Nanobody swaps against a DUF1814-containing protein

The target is a DUF1814-containing protein from Pseudomonadota, possibly just one domain of it.

Target sequence: MAFRDTYRKQVALLVRVLPLIAEESCFALKGGTAINLFVRDMPRLSVAIDLTYAPVAPRAESLAAIDAAMKRIMARIQKAIPDAKINQAGSEGAITRLIVRQGGVQTKIEVTPVLRGCV

Starting nanobody, numbered sequentially along the chain: QVQLVESGGGLVQAGGSLRLSCAASRRTDGFLGMAWFRQAPGKEREFVAKILWSVGYTTYGDSVKGRFTISRDKGKNTVYLQMDSLKPEDTAVYYCAARDLFNLGRFGDSYDYWGQGTQVTVSS

Co-folded model of the target and the binder:
């Protein structure tokens, strides 16, 4: 019973968060459909949305664009889901991870900075 | 297949108001969002407004901010466009568009379904 109710809350959070991420044309889902559902370890459940930065650009430019896009996503979540709590983390001066929590469940949004040194 | 049917277009005097409706032929809880576009003769299609379906987050084109309001009725599978303070420059065919929630091969403004359009004419 509790697992089923937590699962429903997790799916509801995903459905609310995903459209706000999908506004960013510079991102794509890693592997096309890389929405990873569920740590099986009760009592927590989490969703991981793994993104890539799609444009081919120098590393510094890509990190700046990722940081700006993640900030826009965070702002949209705060406006659209006012009771959600967001933790951010990053590397090399860019936000590359958001953890969105609501109602005892969470969604992790993570962008892998892609090293595009050749080709 | 999804059909989108616009209604509420017509002729109105400058400064007047119209409300457009767009009804979807299937349940809209499967949409990421719905939007309005417009196209005047000889011009490119212009974004007017969109609403992200599950959360109700709205975005407006610069030329209509403050005058137009997009809204939704999930129970009726319908999106609305309230158009106030209409100007002759708002004259166009208005199109409804929708994006499937699970069509995520490309992020950004991409729409899977389009209506036939409804004419709005604003006389001076």
């Amino acid at each position: 019973m509790a697992f089923r109710d937590t699962y429903r809350k997790q799916v509801a959070l995903l459905v609310r968060v995903l459209p706000l991420i999908a506004e960013e044309s510079c991102f794509a889902l890693k592997g096309g459909t890389a929405i990873n559902l569920f740590v099986r370890d009760m009592p927590r459940l989490s969703v991981a949305i793994d993104l890539t930065y799609a444009p081919v650009a120098p590393r510094a430019e890509s990190l700046a664009a990722i940081d700006a896009a993640m900030k826009r996503i965070m702002a949209r979540i705060q406006k659209a889901i006012p009771d959600a709590k967001i933790n951010q983390a990053g590397s090399e001066g860019a936000i590359t991870r958001l953890i969105v929590r609501q109602g005892g469940v969470q969604t992790k949004i993570e962008v892998t900075p892609v090293l595009r040194g050749c080709v | 297949q999804v059909q989108l049917v616009e209604s509420g277009g017509g002729l109105v005097q400058a400064g007047g108001s119209l409300r457009l409706s767009c009804a979807a032929s299937r349940r809209t809880d499967g949409f990421l969002g719905m939007a309005w576009f417009r196209q005047a003769p000889g011009k490119e299609r212009e974004f007017v407004a969109k609403i992200l379906w599950s959360v109700g987050y709205t975005t407006y084109g610069d030329s209509v901010k403050g005058r137009f309001t997009i809204s939704r009725d999930k129970g009726k599978n319908t999106v609305y466009l309230q158009m106030d303070s209409l100007k002759p420059e708002d004259t166009a065919v208005y199109y409804c568009a929708a994006r499937d929630l699970f069509n995520l091969g490309r992020f950004g403004d991409s729409y899977d379904y389009w209506g036939q359009g409804t004419q709005v004419t604003v006389s001076s």

All structures here are computer models, and the binding effects are predicted from them, not measured.

1. Leu32 to Phe, Phe107 to Trp and Gly108 to Leu in the starting nanobody: probable large impairment. In the template (the best design so far), CDR1 Leu32 rests on target Pro19. In CDR3, Phe107 packs against target Ile21, Ala22, Glu24, Phe27, Leu29 and Leu51, and Gly108 makes a backbone hydrogen bond with Ala22. The mutant has no reliable placement. All three swaps add bulk, so crowding is a plausible cause.

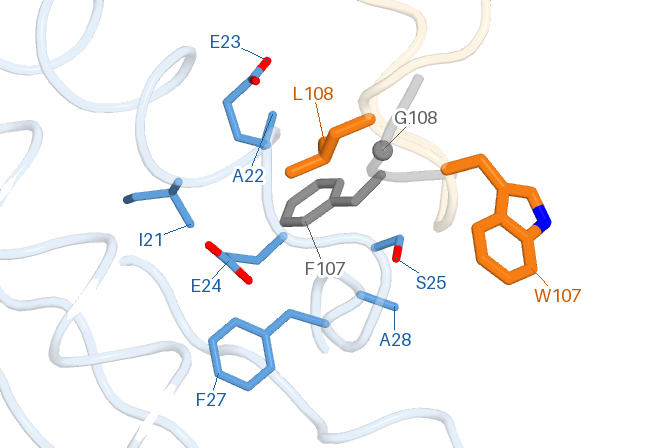
Phe107 to Trp and Gly108 to Leu, overlaid on the template's pose near target Ile21, Ala22 and Phe27, with old side chains gray, new ones orange and target residues blue. Here and below, any dashes link polar atoms that lie close in one sampled model; a bond that most other predictions lack is treated as absent in the text.

2. Introduced together, Gly33 to Arg, Leu52 to Lys and Ser110 to Gly are predicted to impair binding severely. Gly33 and Ser110 have no lasting target contact, whereas CDR2 Leu52 lies on target Pro19, Leu20 and Glu23. The mutant does not dock convincingly. A charge on that largely nonpolar stretch of helix may be costly, though the swaps cannot be separated.

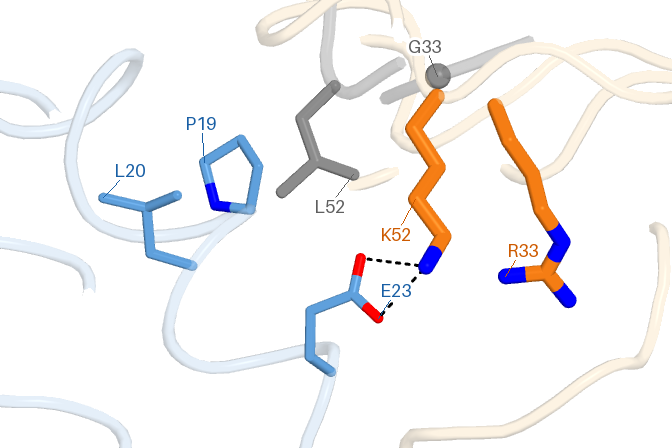
Leu52 to Lys and Gly33 to Arg, with target Pro19, Leu20 and Glu23.

3. Leu32 to Glu, Gly33 to Arg and Leu104 to Tyr are expected to stabilize the complex. Arg33 adds a salt bridge to target Glu23, which already pairs with binder Lys50, and Glu32 keeps the Pro19 contact. In CDR3, Tyr104 stays on target Leu18 and trades Leu29 for Ala22, while Phe102 gains Leu14 and Val15. The new charge pair may help offset the loss of binder Ser54's hydrogen bond to Val15. This mutant becomes the template.

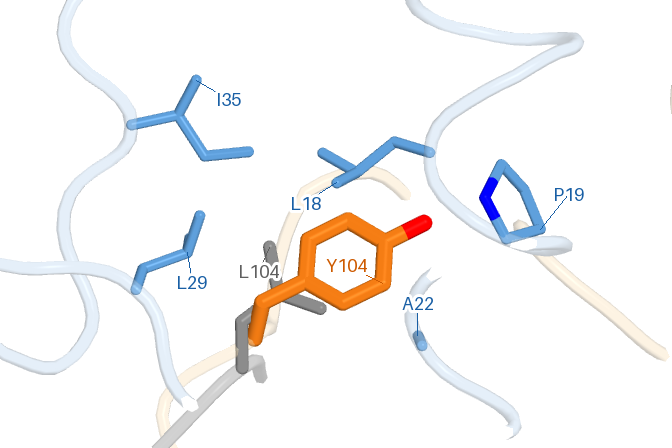
Leu104 to Tyr, with target Leu18, Ala22 and Leu29.

4. Ser54 to Trp, Val55 to Ile and Leu101 to Met: probable impairment. CDR2 Trp54 packs on target Val15, which serine only grazes. Ile55 keeps target Arg16 but exchanges Ala80 and Ile81 for Leu20, and CDR3 Met101 sits on Val15 as leucine does. Binder Phe102 loses target Leu14. These mixed changes point to no clear cause, and the template stays.

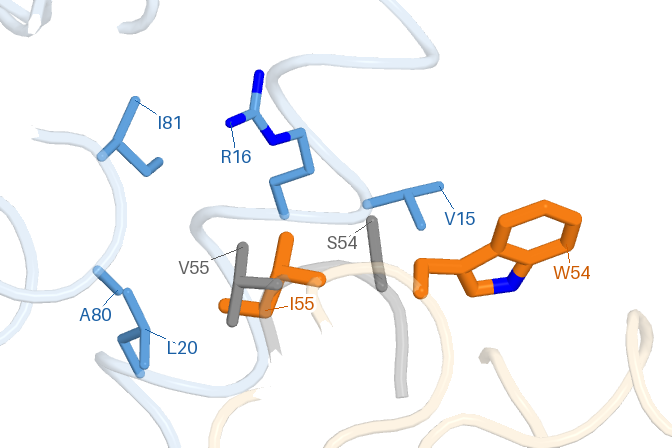
Val55 to Ile and Ser54 to Trp, with target Val15, Arg16, Leu20 and Ala80.

5. In this binder, Ser54 to Trp, Gly56 to Asp and Tyr104 to Leu are predicted to improve binding. Trp54 again covers target Val15, and Asp56 just brushes Ala80. The restored Leu104 keeps target Leu18 and Ala22 and adds a backbone hydrogen bond with Ala34, while binder Arg33 gains one to the Pro19 backbone. Broader nonpolar cover and extra hydrogen bonds may both contribute. All three swaps carry forward.

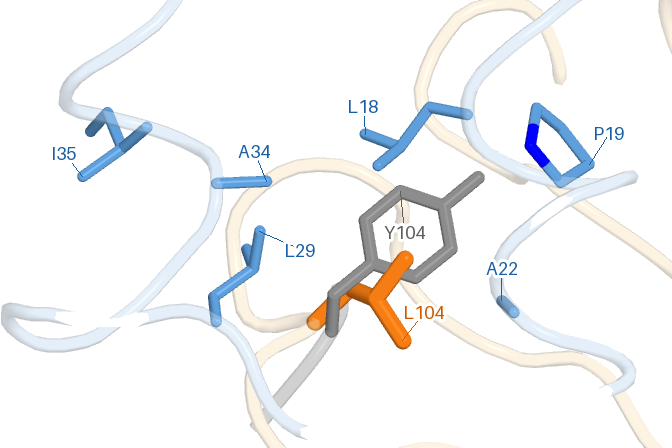
Tyr104 to Leu, with target Leu18, Ala22 and Ala34.

6. Modelled outcome of Val55 to Ile, Leu101 to Met and Arg106 to Tyr: a strongly destabilized complex. Ile55 shifts from target Leu20 to Ile81, Met101 leaves Phe38 and only skims Val15, and CDR3 Tyr106 loses arginine's faint contacts with Ala28 and Ala54. Binder Phe102 also loses its backbone hydrogen bonds with target Ala34 and Ile35, suggesting that CDR3 is less well seated. The template is unchanged.

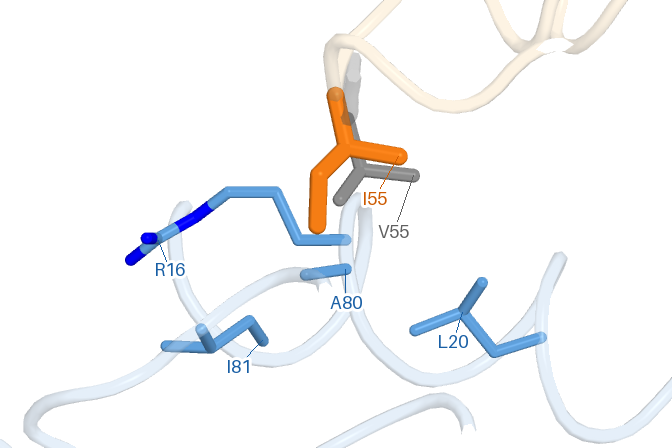
Val55 to Ile, with target Arg16, Leu20, Ala80 and Ile81.

7. Val55 to Ile, Arg106 to Tyr and Ser110 to Gly: probable large impairment. In the template, Val55 fits against target Arg16, Leu20 and Ala80, while the other two residues make little or no contact. The mutant's position is too uncertain to reveal a cause. It shares two swaps with mutant 6, which casts suspicion on them without isolating either.

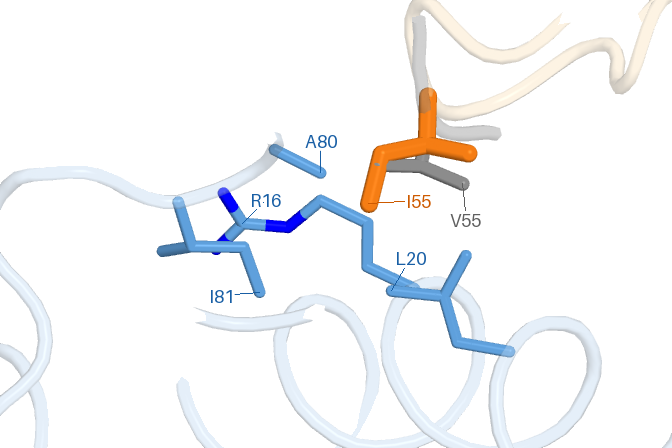
Val55 to Ile, with target Arg16, Leu20 and Ala80.

8. Leu52 to Gln, Tyr57 to Asp and Phe107 to Leu are predicted to weaken binding greatly. The template has Leu52 on target Pro19, CDR2 Tyr57 across Leu20, Glu23 and Arg76, and Phe107 in a nonpolar patch between helix and strands. No dependable pose emerges for the mutant. Removing two aromatic rings probably costs packing, and Asp57 could repel target Glu23.

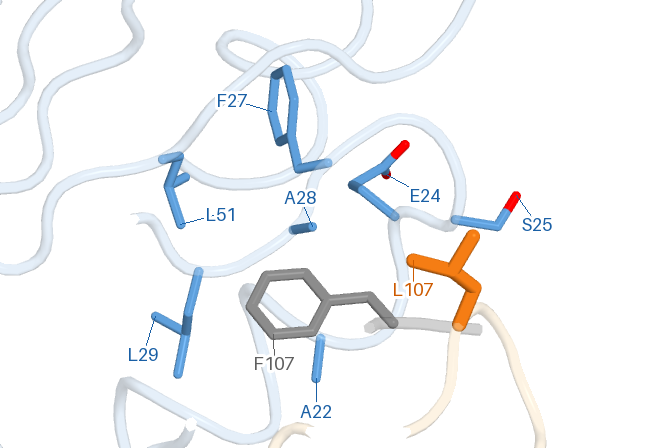
Phe107 to Leu, overlaid on the template's pose near target Ala22, Phe27, Leu29 and Leu51.

9. Glu32 to Phe, Leu52 to Ile and Leu101 to Asn are expected to destabilize the complex sharply. Phe32 and Ile52 both keep target Pro19, adding Leu18 and Glu23 respectively, but polar Asn101 gives up Phe38. Binder Arg33 and Phe102 lose their hydrogen bonds with target Pro19 and Thr33. The added packing apparently does not repay these losses, and the template stays.

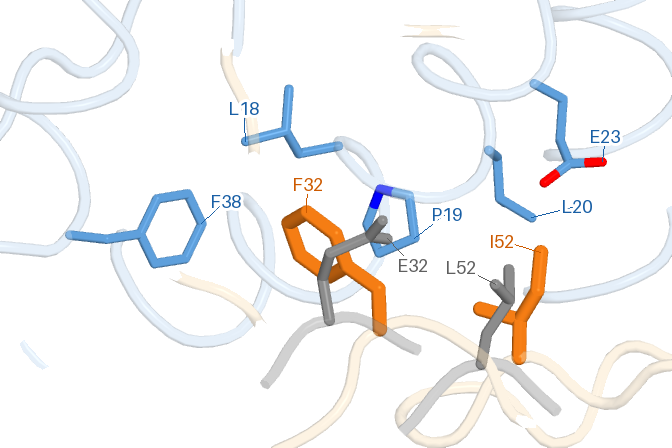
Leu52 to Ile and Glu32 to Phe, with target Leu18, Pro19 and Glu23.

10. Leu101 to Met, Asp109 to Gly and Ser110 to Gly: probable improvement. Met101 spans target Val15 and Phe38, where leucine reaches only Phe38. Binder Arg106 settles on target Ala28, although Gly108 loses its bond with Ala22. Positions 109 and 110 have no steady contact before or after, but the glycines may let CDR3 relax, and Asp109 is near the like-charged target Glu23 in the starting model. Met101 also appears in mutants 4 and 6, so any benefit seems to depend on context. This is the new template.

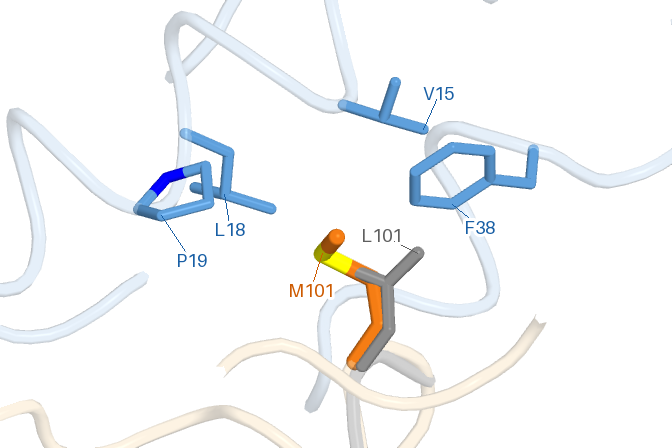
Leu101 to Met, with target Val15 and Phe38.

11. Introduced together, Lys50 to Arg, Tyr57 to Phe and Thr59 to Ala impair predicted binding. In CDR2, Arg50 preserves the salt bridge with target Glu23, while Ala59 loses threonine's light touch on it. Phe57 trades Glu23 for target Lys79 and Ala80 and, lacking a hydroxyl, no longer hydrogen-bonds to Arg76. That bond may matter, though binder Phe102 also loses its bond to target Thr33. The template stays.

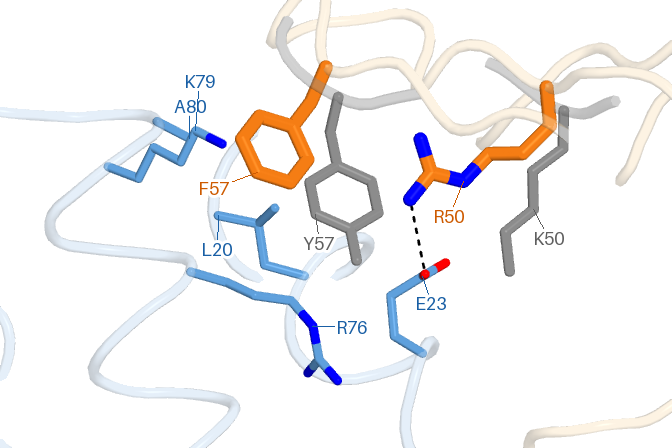
Tyr57 to Phe and Lys50 to Arg, with target Leu20, Glu23 and Arg76.

12. Computed outcome of Val55 to Ile, Asp56 to Ile and Leu104 to Lys: a much less stable complex. Val55 and Asp56 sit by target Ala80 in the template, and Leu104 packs on Leu18 and bonds with the Ala34 backbone. The mutant cannot be placed with confidence. A charged lysine seems poorly suited to the nonpolar Leu18, but it is not tested alone.

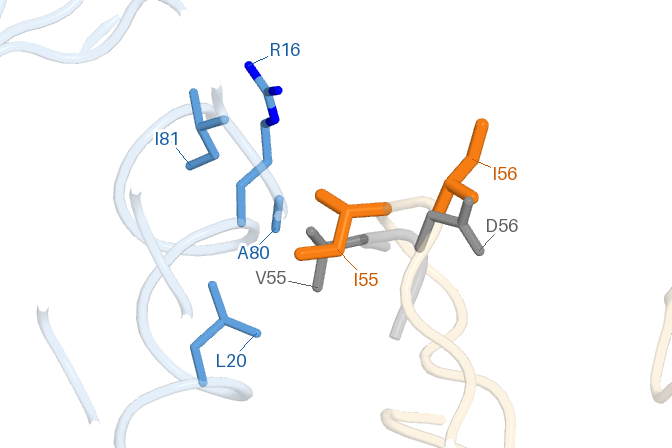
Val55 to Ile and Asp56 to Ile, with target Arg16, Leu20 and Ala80.

13. Gly30 to Ser, Val55 to Ile and Arg106 to Tyr: probable wash. CDR1 position 30 stays off the target. Ile55 keeps all of valine's contacts and adds target Ile81, and Tyr106 adds Ala54 to Ala28, while binder Phe102 loses its bond with target Ala34. The pair shared by mutants 6 and 7 is therefore tolerated in this background, though it brings no evident gain. The template is kept.

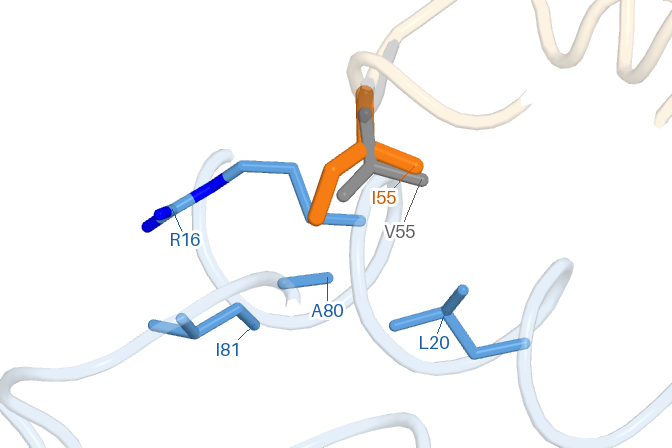
Val55 to Ile, with target Arg16, Leu20, Ala80 and Ile81.

14. Glu32 to Leu, Trp54 to Ser and Met101 to Leu are predicted to impair binding heavily. Each restores a starting residue. Leu32 adds target Leu18 to Pro19 and Ser54 regains its bond to the Val15 backbone, but Leu101 loses Val15 and Phe38. Binder Arg33 and Tyr57 also lose their hydrogen bonds to target Pro19 and Arg76. The template's three residues appear to support the wider interface as a set, and they stay.

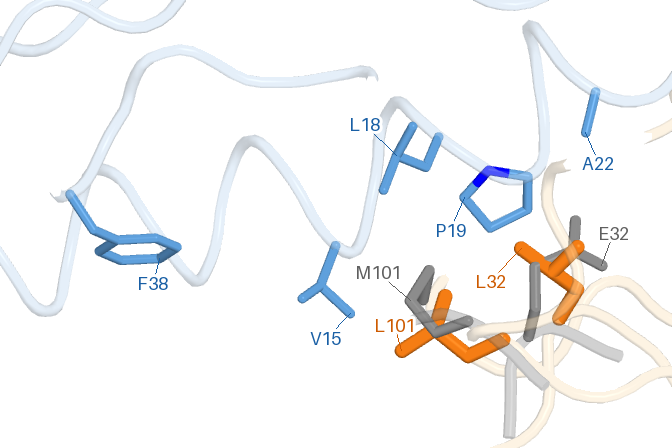
Met101 to Leu and Glu32 to Leu, with target Val15, Leu18, Pro19 and Phe38.

15. Leu52 to Asp, Tyr57 to Met and Phe102 to Leu are expected to destabilize the complex severely. In the template, Phe102 packs on target Ile35 and Phe38 and makes backbone hydrogen bonds with Thr33, Ala34 and Ile35. The mutant finds no credible pose. It probably suffers from losing this ring and that of Tyr57, and from putting an acid near target Pro19, Leu20 and Glu23.

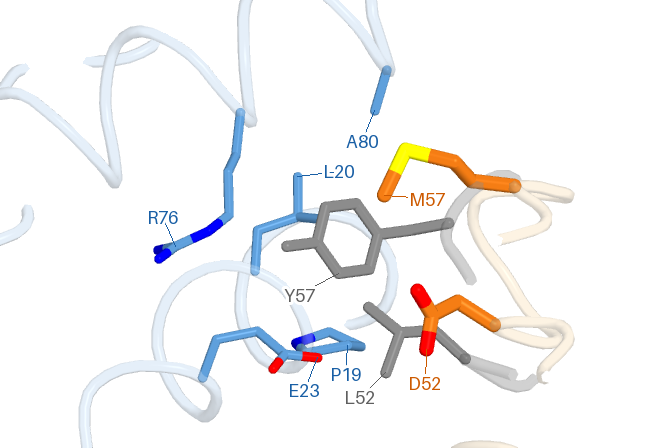
Tyr57 to Met and Leu52 to Asp, with target Pro19, Leu20, Glu23 and Arg76.

16. Arg33 to Phe, Leu104 to Met and Arg106 to Lys: probable large impairment. The model gives no trustworthy placement. The CDR3 swaps, at residues lying on target Leu18 and Ala28, are chemically mild. Phenylalanine, however, can reproduce neither Arg33's salt bridge to target Glu23 nor its side-chain hydrogen bonding, making it the likeliest suspect.

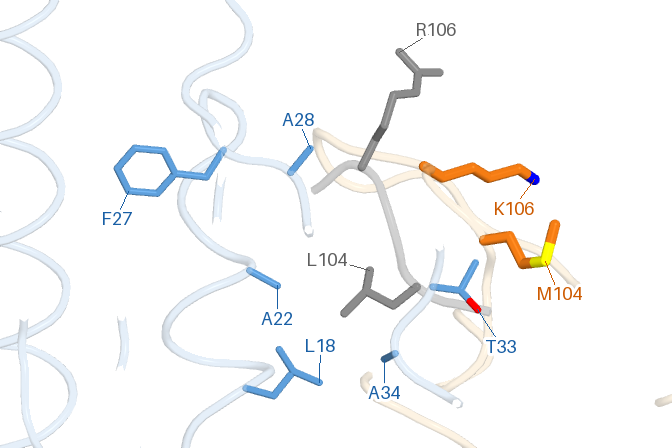
Leu104 to Met and Arg106 to Lys, overlaid on the template's pose near target Leu18, Ala28 and Ala34.

17. In this binder, Asp29 to Gly, Trp54 to Ala and Phe107 to Gly are predicted to weaken binding drastically. CDR1 Asp29 has no steady contact, but Trp54 covers target Val15, and Phe107 packs among Ile21, Ala22, Phe27, Leu29 and Leu51. The mutant's pose is unresolved, plausibly because both nonpolar sites are left uncovered.

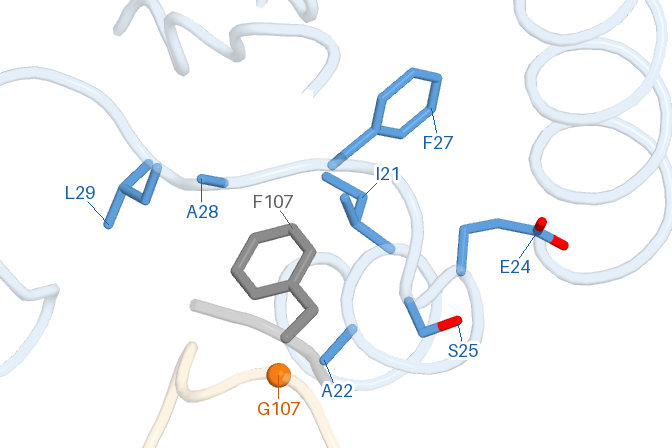
Phe107 to Gly, with target Ile21, Ala22, Phe27 and Leu29.

18. Modelled outcome of Phe102 to Gln, Asn103 to Gln and Phe107 to Met: a greatly destabilized complex. Gln102 loses every contact that phenylalanine makes, and Gln103 no longer grazes target Thr33. Met107 retains most of its patch but loses target Leu51 and the backbone bond with Phe27. Binder Leu104 shifts onto target Val15, Pro19 and Phe38 and loses its Ala34 bond, suggesting that the two rings help hold CDR3 in place.

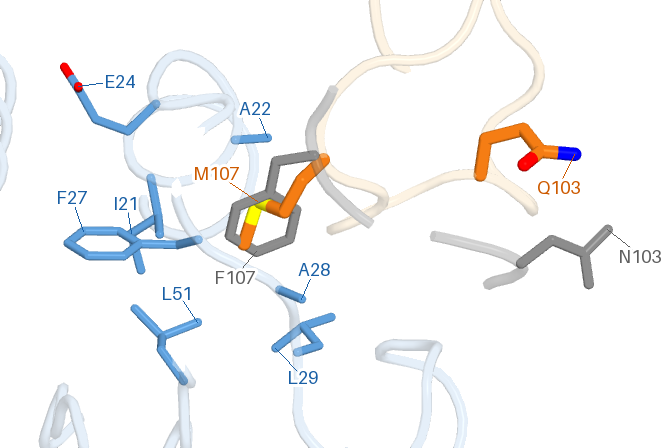
Phe107 to Met and Asn103 to Gln, with target Ile21, Phe27, Leu29 and Leu51.

The best design overall is mutant 10, with a confidently modelled interface and far better predicted binding than the start. It carries Leu32 to Glu, Gly33 to Arg, Ser54 to Trp, Gly56 to Asp, Leu101 to Met, Asp109 to Gly and Ser110 to Gly.

Final sequence: QVQLVESGGGLVQAGGSLRLSCAASRRTDGFERMAWFRQAPGKEREFVAKILWWVDYTTYGDSVKGRFTISRDKGKNTVYLQMDSLKPEDTAVYYCAARDMFNLGRFGGGYDYWGQGTQVTVSS

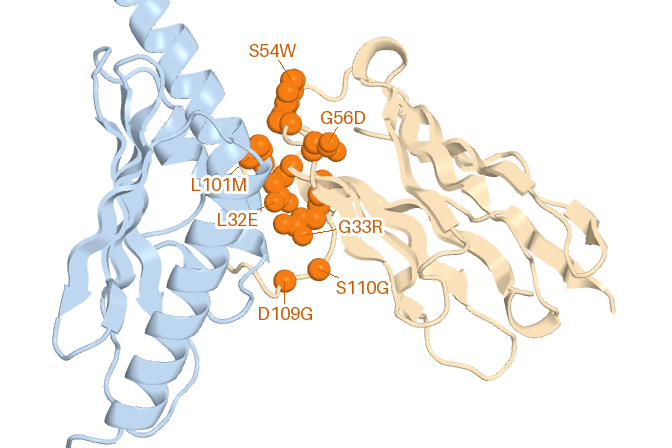
The whole final complex, with the target pale blue, the binder pale orange and side chains that differ from the start as orange spheres.

For this target, the predictions favor a binder that covers the helix from Val15 to Glu23 with nonpolar side chains and meets Glu23 with positive charge. Binder Trp54 and Met101 cover target Val15, Leu104 covers Leu18, Leu52 covers Pro19 and Leu20, and Val55 fits by Arg16 and Ala80. Binder Arg33 and Lys50 supply the charge, and Tyr57 offers a ring for target Leu20 and a hydroxyl for Arg76. In CDR3, the predictions favor phenylalanine at 102, against target Ile35 and Phe38, and at 107, against Ile21, Phe27, Leu29 and Leu51. They also favor a loop shape that pairs its backbone with target Phe27, Leu29 and Thr33 to Ile35.

Because the swaps come in groups, each preference is an inference. The changes to avoid appear to be replacing either CDR3 phenylalanine, removing the charge at binder position 33, putting polar or charged side chains at 52, 101 or 104, and adding packing at the expense of the backbone hydrogen bonds.